A nanobody against a HalOD1 output domain-containing protein

The target, a HalOD1 output domain-containing protein from an unclassified Halobaculum, was represented by this sequence: MSFPTDDANRRTDESGDPTVVHRGFDWSDTDPIEAIVETLTAATGVSATEIDPLQYSVDYDALDRLVRSSTDRRVAVSFPHGDRVVTVTGAGDVYCAES

The starting binder was a nanobody with this sequence: QVQLQESGGGLVQAGGSLRLSCAASERSLSDGTMGWFRQGPGKEREFAAAILPSSGTAYYADSVKGRFTISRDNDKNTVYLQMNSLKPDDTAVYYCAANEQPIIGPAIPRHMMEYWGQGTQVTVSS

The site lay mainly along the target's beta strands. The binder's CDR3 loop paired its backbone with target A76 and S78 and set side chains against target L66, R74, V75, V85 and Y95, among others. Numbering is sequential along each chain and follows no antibody scheme. Every structure and outcome described here was computed, and none was measured. Substitutions were made in the working design, the best binder so far, and carried forward only if the result scored above it.

The first design combined I to L at position 104 with P to L at position 109, and scored below the starting nanobody. I104 had rested against target L66 and V75 while hydrogen bonding to the strand backbone, and P109 had touched target V85. No reliable pose emerged. Both sites stayed nonpolar, so shape or loop stiffness may have mattered.

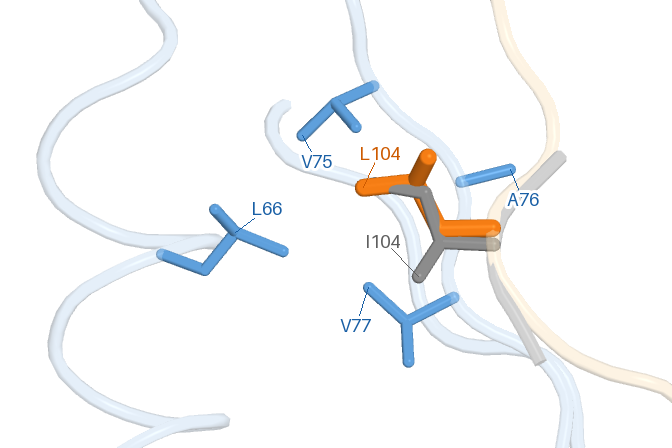
I to L at position 104 near target L66 and V75, with the old side chain gray, the new one orange and target residues blue. Here and below, any dashes link polar atoms that lie close in one sampled model; the text counts only contacts that most of the models share.

Q to W at position 101, P to V at position 102 and M to F at position 112 together scored level with the working design. W101 reached beyond target R74 to V75 and T89, V102 added a backbone hydrogen bond with target R74, and F112 reached target A76. The pose shifted, however, and lost packing at binder positions 102 and 103 may have offset these gains.

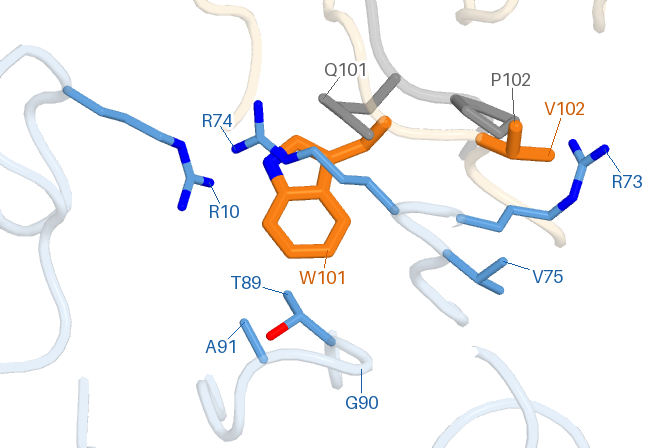
Q to W at position 101 and P to V at position 102, near target R74, V75 and T89.

A design with I to Y at position 103, A to M at position 107 and P to D at position 109 scored below the working design. I103 had lain against target A76, and the other two against target V85. The complex could not be modelled with confidence, though added bulk or a charge beside valine could have suited this nonpolar surface poorly.

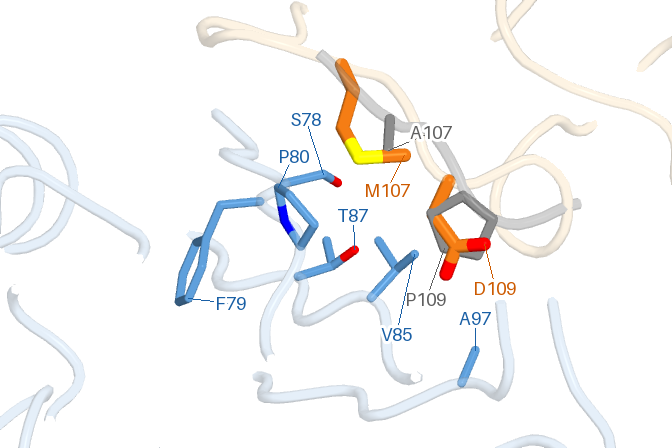
A to M at position 107 and P to D at position 109, near target P80 and V85.

With I to N at position 104, R to Y at position 110 and M to V at position 112, the binder scored below the working design. Its placement was uncertain. The substitutions made a hydrophobic contact residue polar, removed the charge that had paired with target D17, and shortened the side chain that had met target T87 and Y95. Any of these could have contributed.

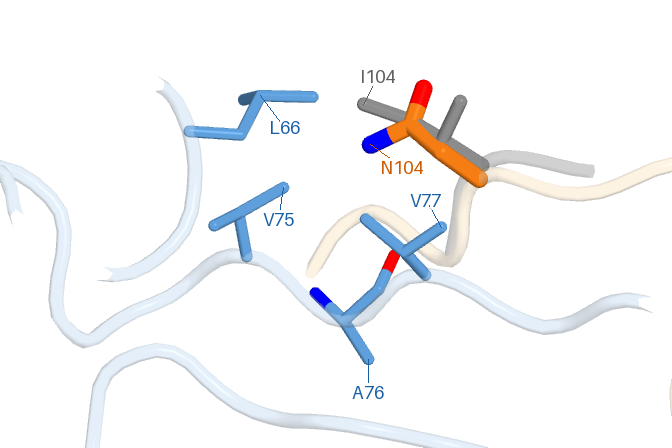
I to N at position 104, laid onto the earlier design's pose beside target L66 and V75.

Pairing A to S at position 107 with R to K at position 110 gave a design that scored below the working design. A107 had touched target V85, and R110 had formed the salt bridge to target D17. Serine is more polar than alanine and lysine offers fewer hydrogen bonds than arginine, but without a dependable pose the cause remained open.

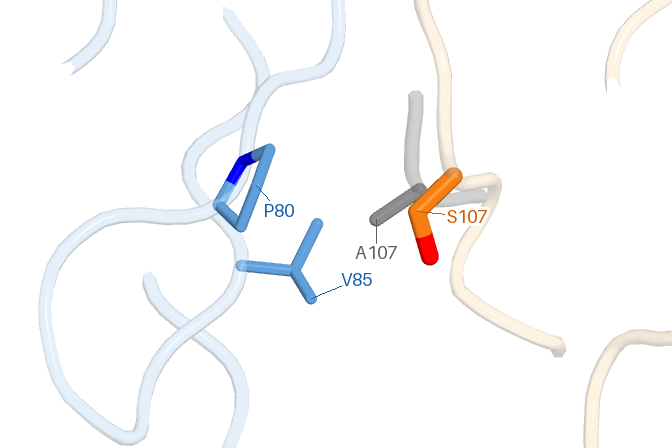
A to S at position 107, near target P80 and V85.

Q to E at position 101, made alone, scored about the same as the working design. Glutamate kept the contact with target R74 and added a salt bridge to it. The cost of drawing both charges away from water may have cancelled their attraction.

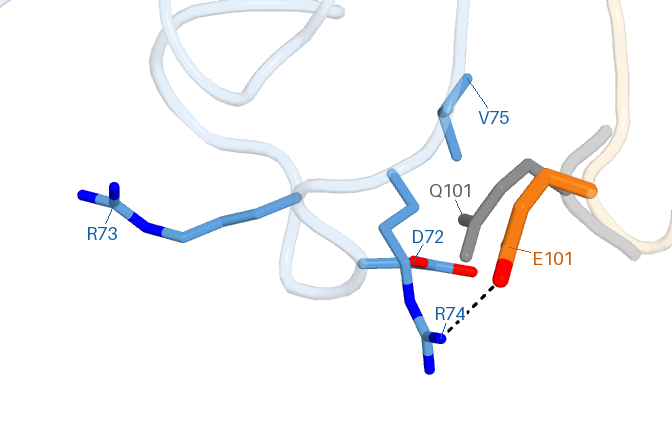
Q to E at position 101, near target R73 and R74.

Q to M at position 101 scored far above the working design. Where glutamine had packed only against target R74, methionine also lay against V75 and A76. Its flexible, nonpolar chain probably suited these residues and the hydrocarbon stem of the arginine better than an amide had. M101 was carried forward.

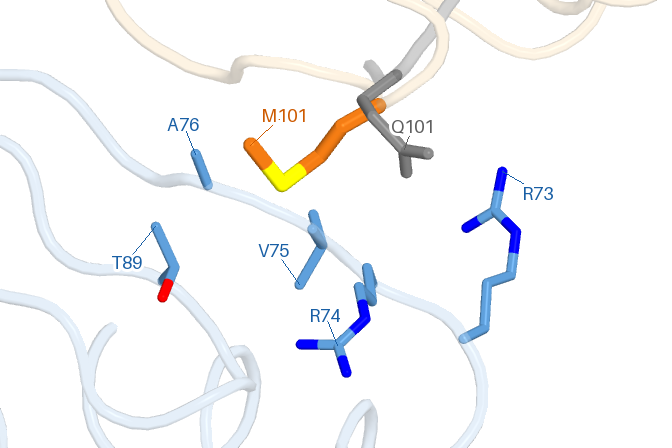
Q to M at position 101, near target R74, V75 and A76.

The next design, P to V at position 102 with H to D at position 111, scored below the new working design. V102 again bonded to the backbone of target R74, and P109 reached target A97, but positions 101 and 102 lost their packing with target V75. D111 kept histidine's contact with target V20 and lost that with Y95, suggesting that a ring fitted there better than a short carboxylate.

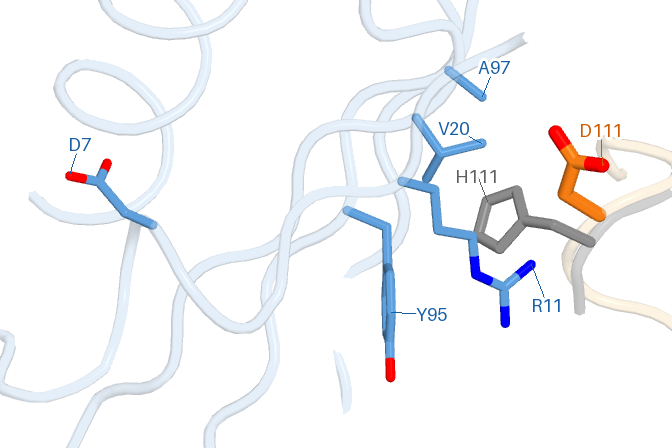
H to D at position 111, near target V20 and Y95.

A to V at position 107 and E to D at position 114 scored above the working design, and both were kept. Valine touched target P80 as well as V85, although a backbone hydrogen bond that alanine had made to target S78 was lost. Position 114 had no lasting target contact in either form, so fuller nonpolar packing at 107 was the likelier, though unproven, cause.

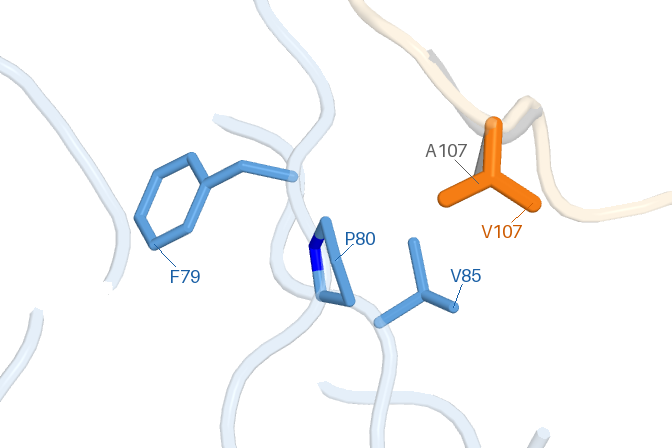
A to V at position 107, near target F79, P80 and V85.

V to I at position 107 scored on a par with the working design. Isoleucine met the same target residues, P80 and V85, and its extra carbon apparently added little. Valine stayed.

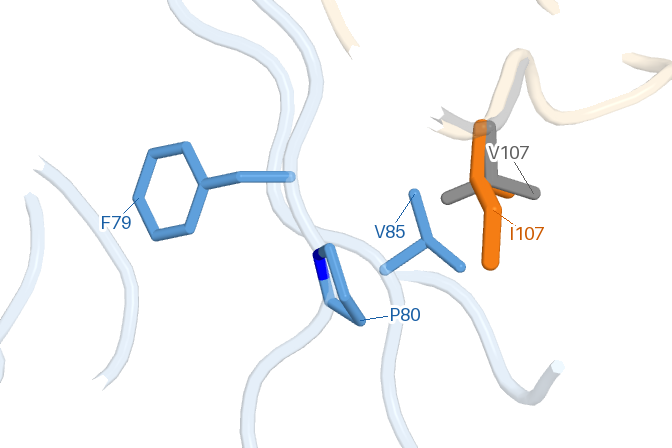
V to I at position 107, near target P80 and V85.

A design carrying N to T at position 99, E to R at position 100 and P to L at position 102 scored above the working design and replaced it. Leucine has the backbone NH that proline lacks, and L102 added a backbone hydrogen bond and packing with target R74 while keeping the contacts with V75 and A76. Binder R100 and, in CDR1, D31 also gained backbone hydrogen bonds to target R74, whereas T99 made no persistent contact.

Elsewhere, M101 exchanged target V75 and A76 for T89, I103 drew back from target A76, and V107 gained the bond to target S78. The closer engagement of target R74 plausibly outweighed the losses.

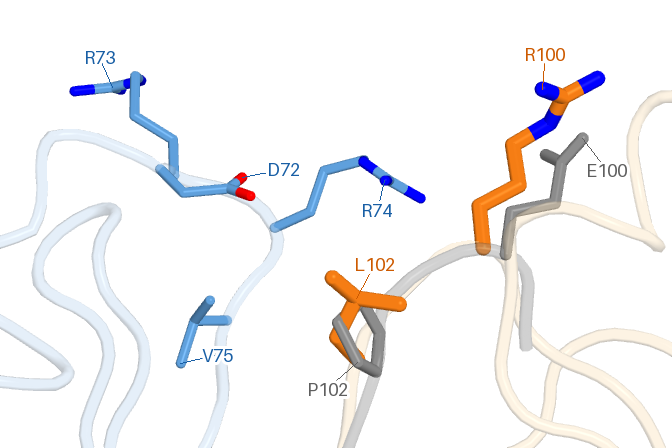
P to L at position 102 and E to R at position 100, near target R74 and V75.

The reversal L to P at position 102 scored below the working design. Proline still touched target R74 and V75 but lost the backbone bond with R74. The pose shifted, returning M101 and I103 to target A76 and breaking the bond from binder D31. This single substitution showed that leucine contributed, probably through strand pairing, although valine had made the same bond in combinations that brought no gain.

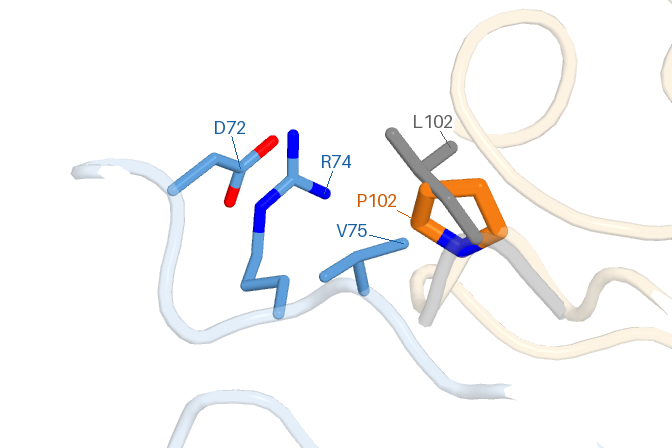
L to P at position 102, near target D72, R74 and V75.

R to H at position 100 together with G to N at position 105 scored far below the working design. H100 kept the backbone bond to target R74, and position 105 still only grazed target S78, so the contacts did not explain the drop. Glycine may have allowed a loop shape less accessible to asparagine.

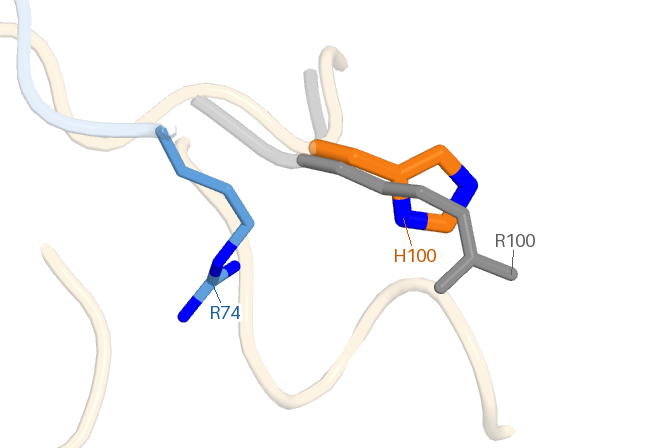
R to H at position 100, beside target R74.

When G to D at position 32, L to Y at position 102 and G to D at position 105 were combined, the design scored far below the working design. No trustworthy pose was obtained. G32 and G105 had only brushed target R74 and S78, respectively, while L102 had sat closely against the strand. Lost glycine flexibility, added charge or the bulky ring could each have been responsible.

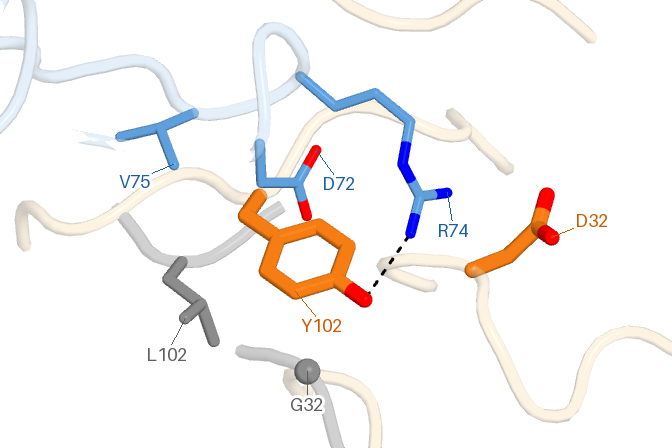
L to Y at position 102 and G to D at position 32, near target R74 and V75.

G to K at position 32, R to Y at position 100 and P to L at position 109 scored far below the working design. K32 found no stable partner, Y100 lost the backbone bond to target R74, and L109 still met target V85. M101 left target R74 and T89 for A76, and M112 lost target Y95. A restored salt bridge from R110 to target D17 evidently did not compensate.

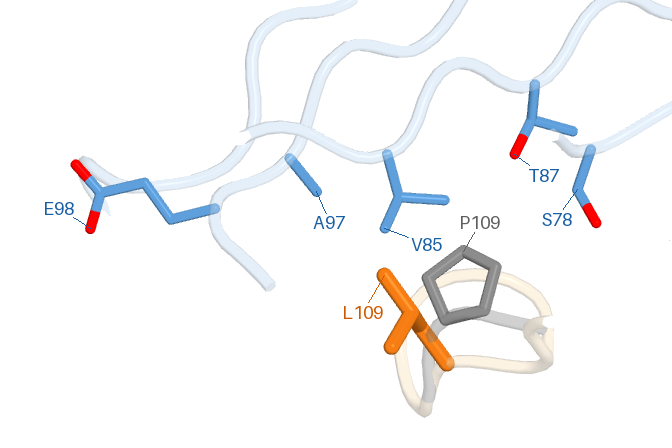
P to L at position 109, near target V85, T87 and A97.

D to E at position 31 scored much like the working design and was not adopted. The backbone hydrogen bond to target R74 persisted, as did the negative charge, and the extra length seemed immaterial.

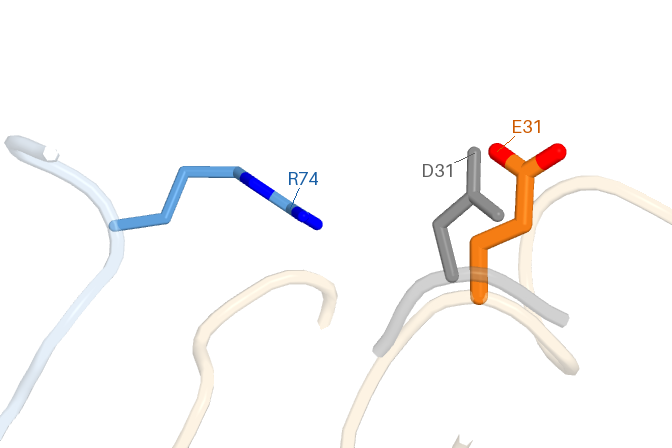
D to E at position 31, beside target R74.

D to A at position 31 with I to N at position 103 scored below the working design. A31 kept the bond to target R74, and position 103 remained at the fringe of target A76. I104 gained target V77, but L102 lost target V75 and V107 lost its bond to target S78. Either the missing charge or a loosened CDR3 could have accounted for the result.

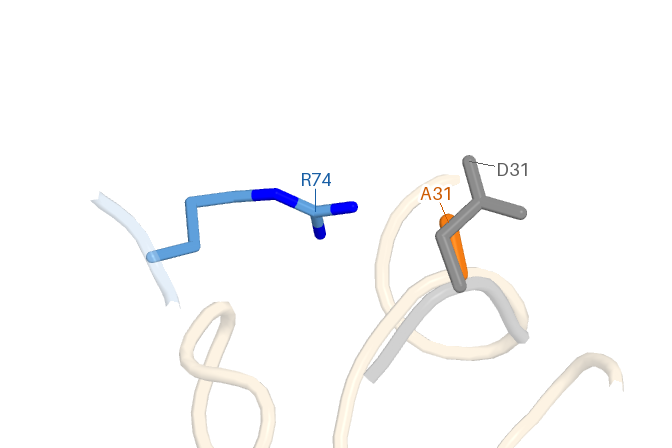
D to A at position 31, beside target R74.

The combination of R to D at position 100, M to E at position 101 and V to A at position 107 scored below the working design. The backbone bonds at 100 and 107 survived, but E101 only skimmed the surface where methionine had pressed against target R74, and contact with target T89 was gone. A107 no longer reached target P80. Reduced packing was a likely cause.

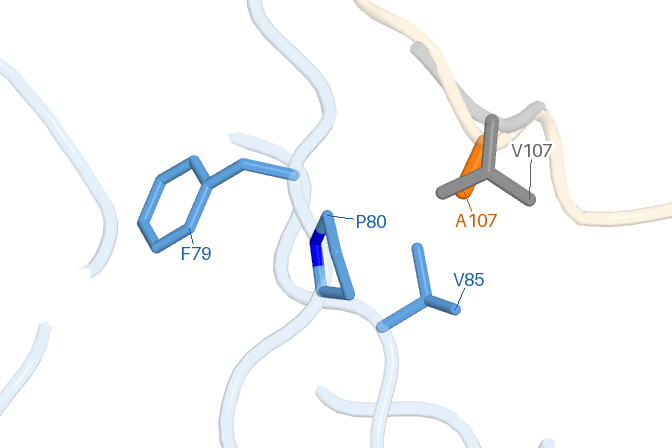
V to A at position 107, near target P80 and V85.

D to W at position 31 scored below the working design. The backbone bond to target R74 remained, but the pose shifted. The large ring may have been hard to accommodate, or an acidic side chain may have been useful near the arginine.

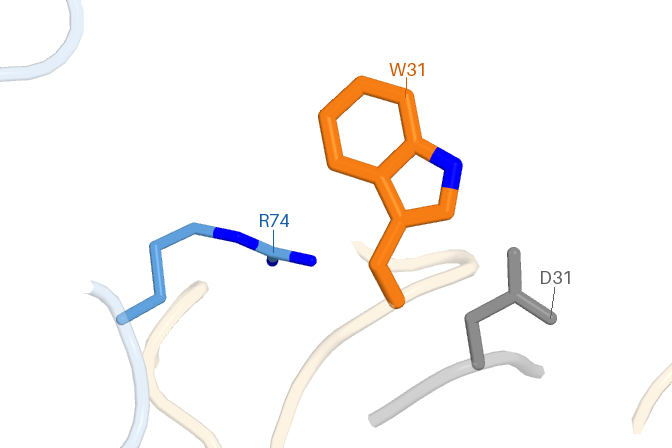
D to W at position 31, beside target R74.

The best design overall carried T99, R100, M101, L102, V107 and D114, scored far above the starting nanobody, and had a confidently predicted interface. Its sequence was: QVQLQESGGGLVQAGGSLRLSCAASERSLSDGTMGWFRQGPGKEREFAAAILPSSGTAYYADSVKGRFTISRDNDKNTVYLQMNSLKPDDTAVYYCAATRMLIIGPVIPRHMMDYWGQGTQVTVSS

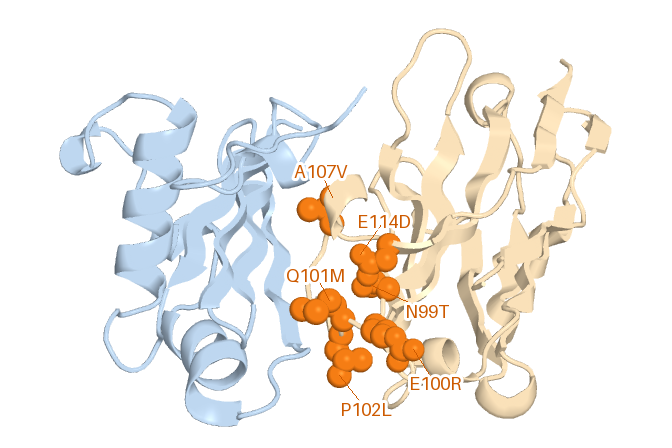
The final complex, with the target pale blue, the binder pale orange and side chains that differ from the start as orange spheres.

The predictions favored a CDR3 that paired its backbone with target R74, A76 and S78 and covered the neighboring surface with nonpolar side chains. The clearest preferences were for methionine at binder position 101 and for leucine over proline at 102. Valine or isoleucine at 107 served equally to span target P80 and V85. The remaining packing came from I104 against target L66, P109 against target V85, H111 against target V20 and Y95, and M112 against target T87 and Y95.

The predictions gave no reward for an added salt bridge at binder position 101, and preferred an acidic residue to tryptophan at 31. Designs that replaced I103, I104, P109, R110 or H111 all scored lower, and those that replaced G32 or G105 far lower. These residues were only changed alongside others, so their individual importance remained uncertain, but the predictions favored leaving them in place.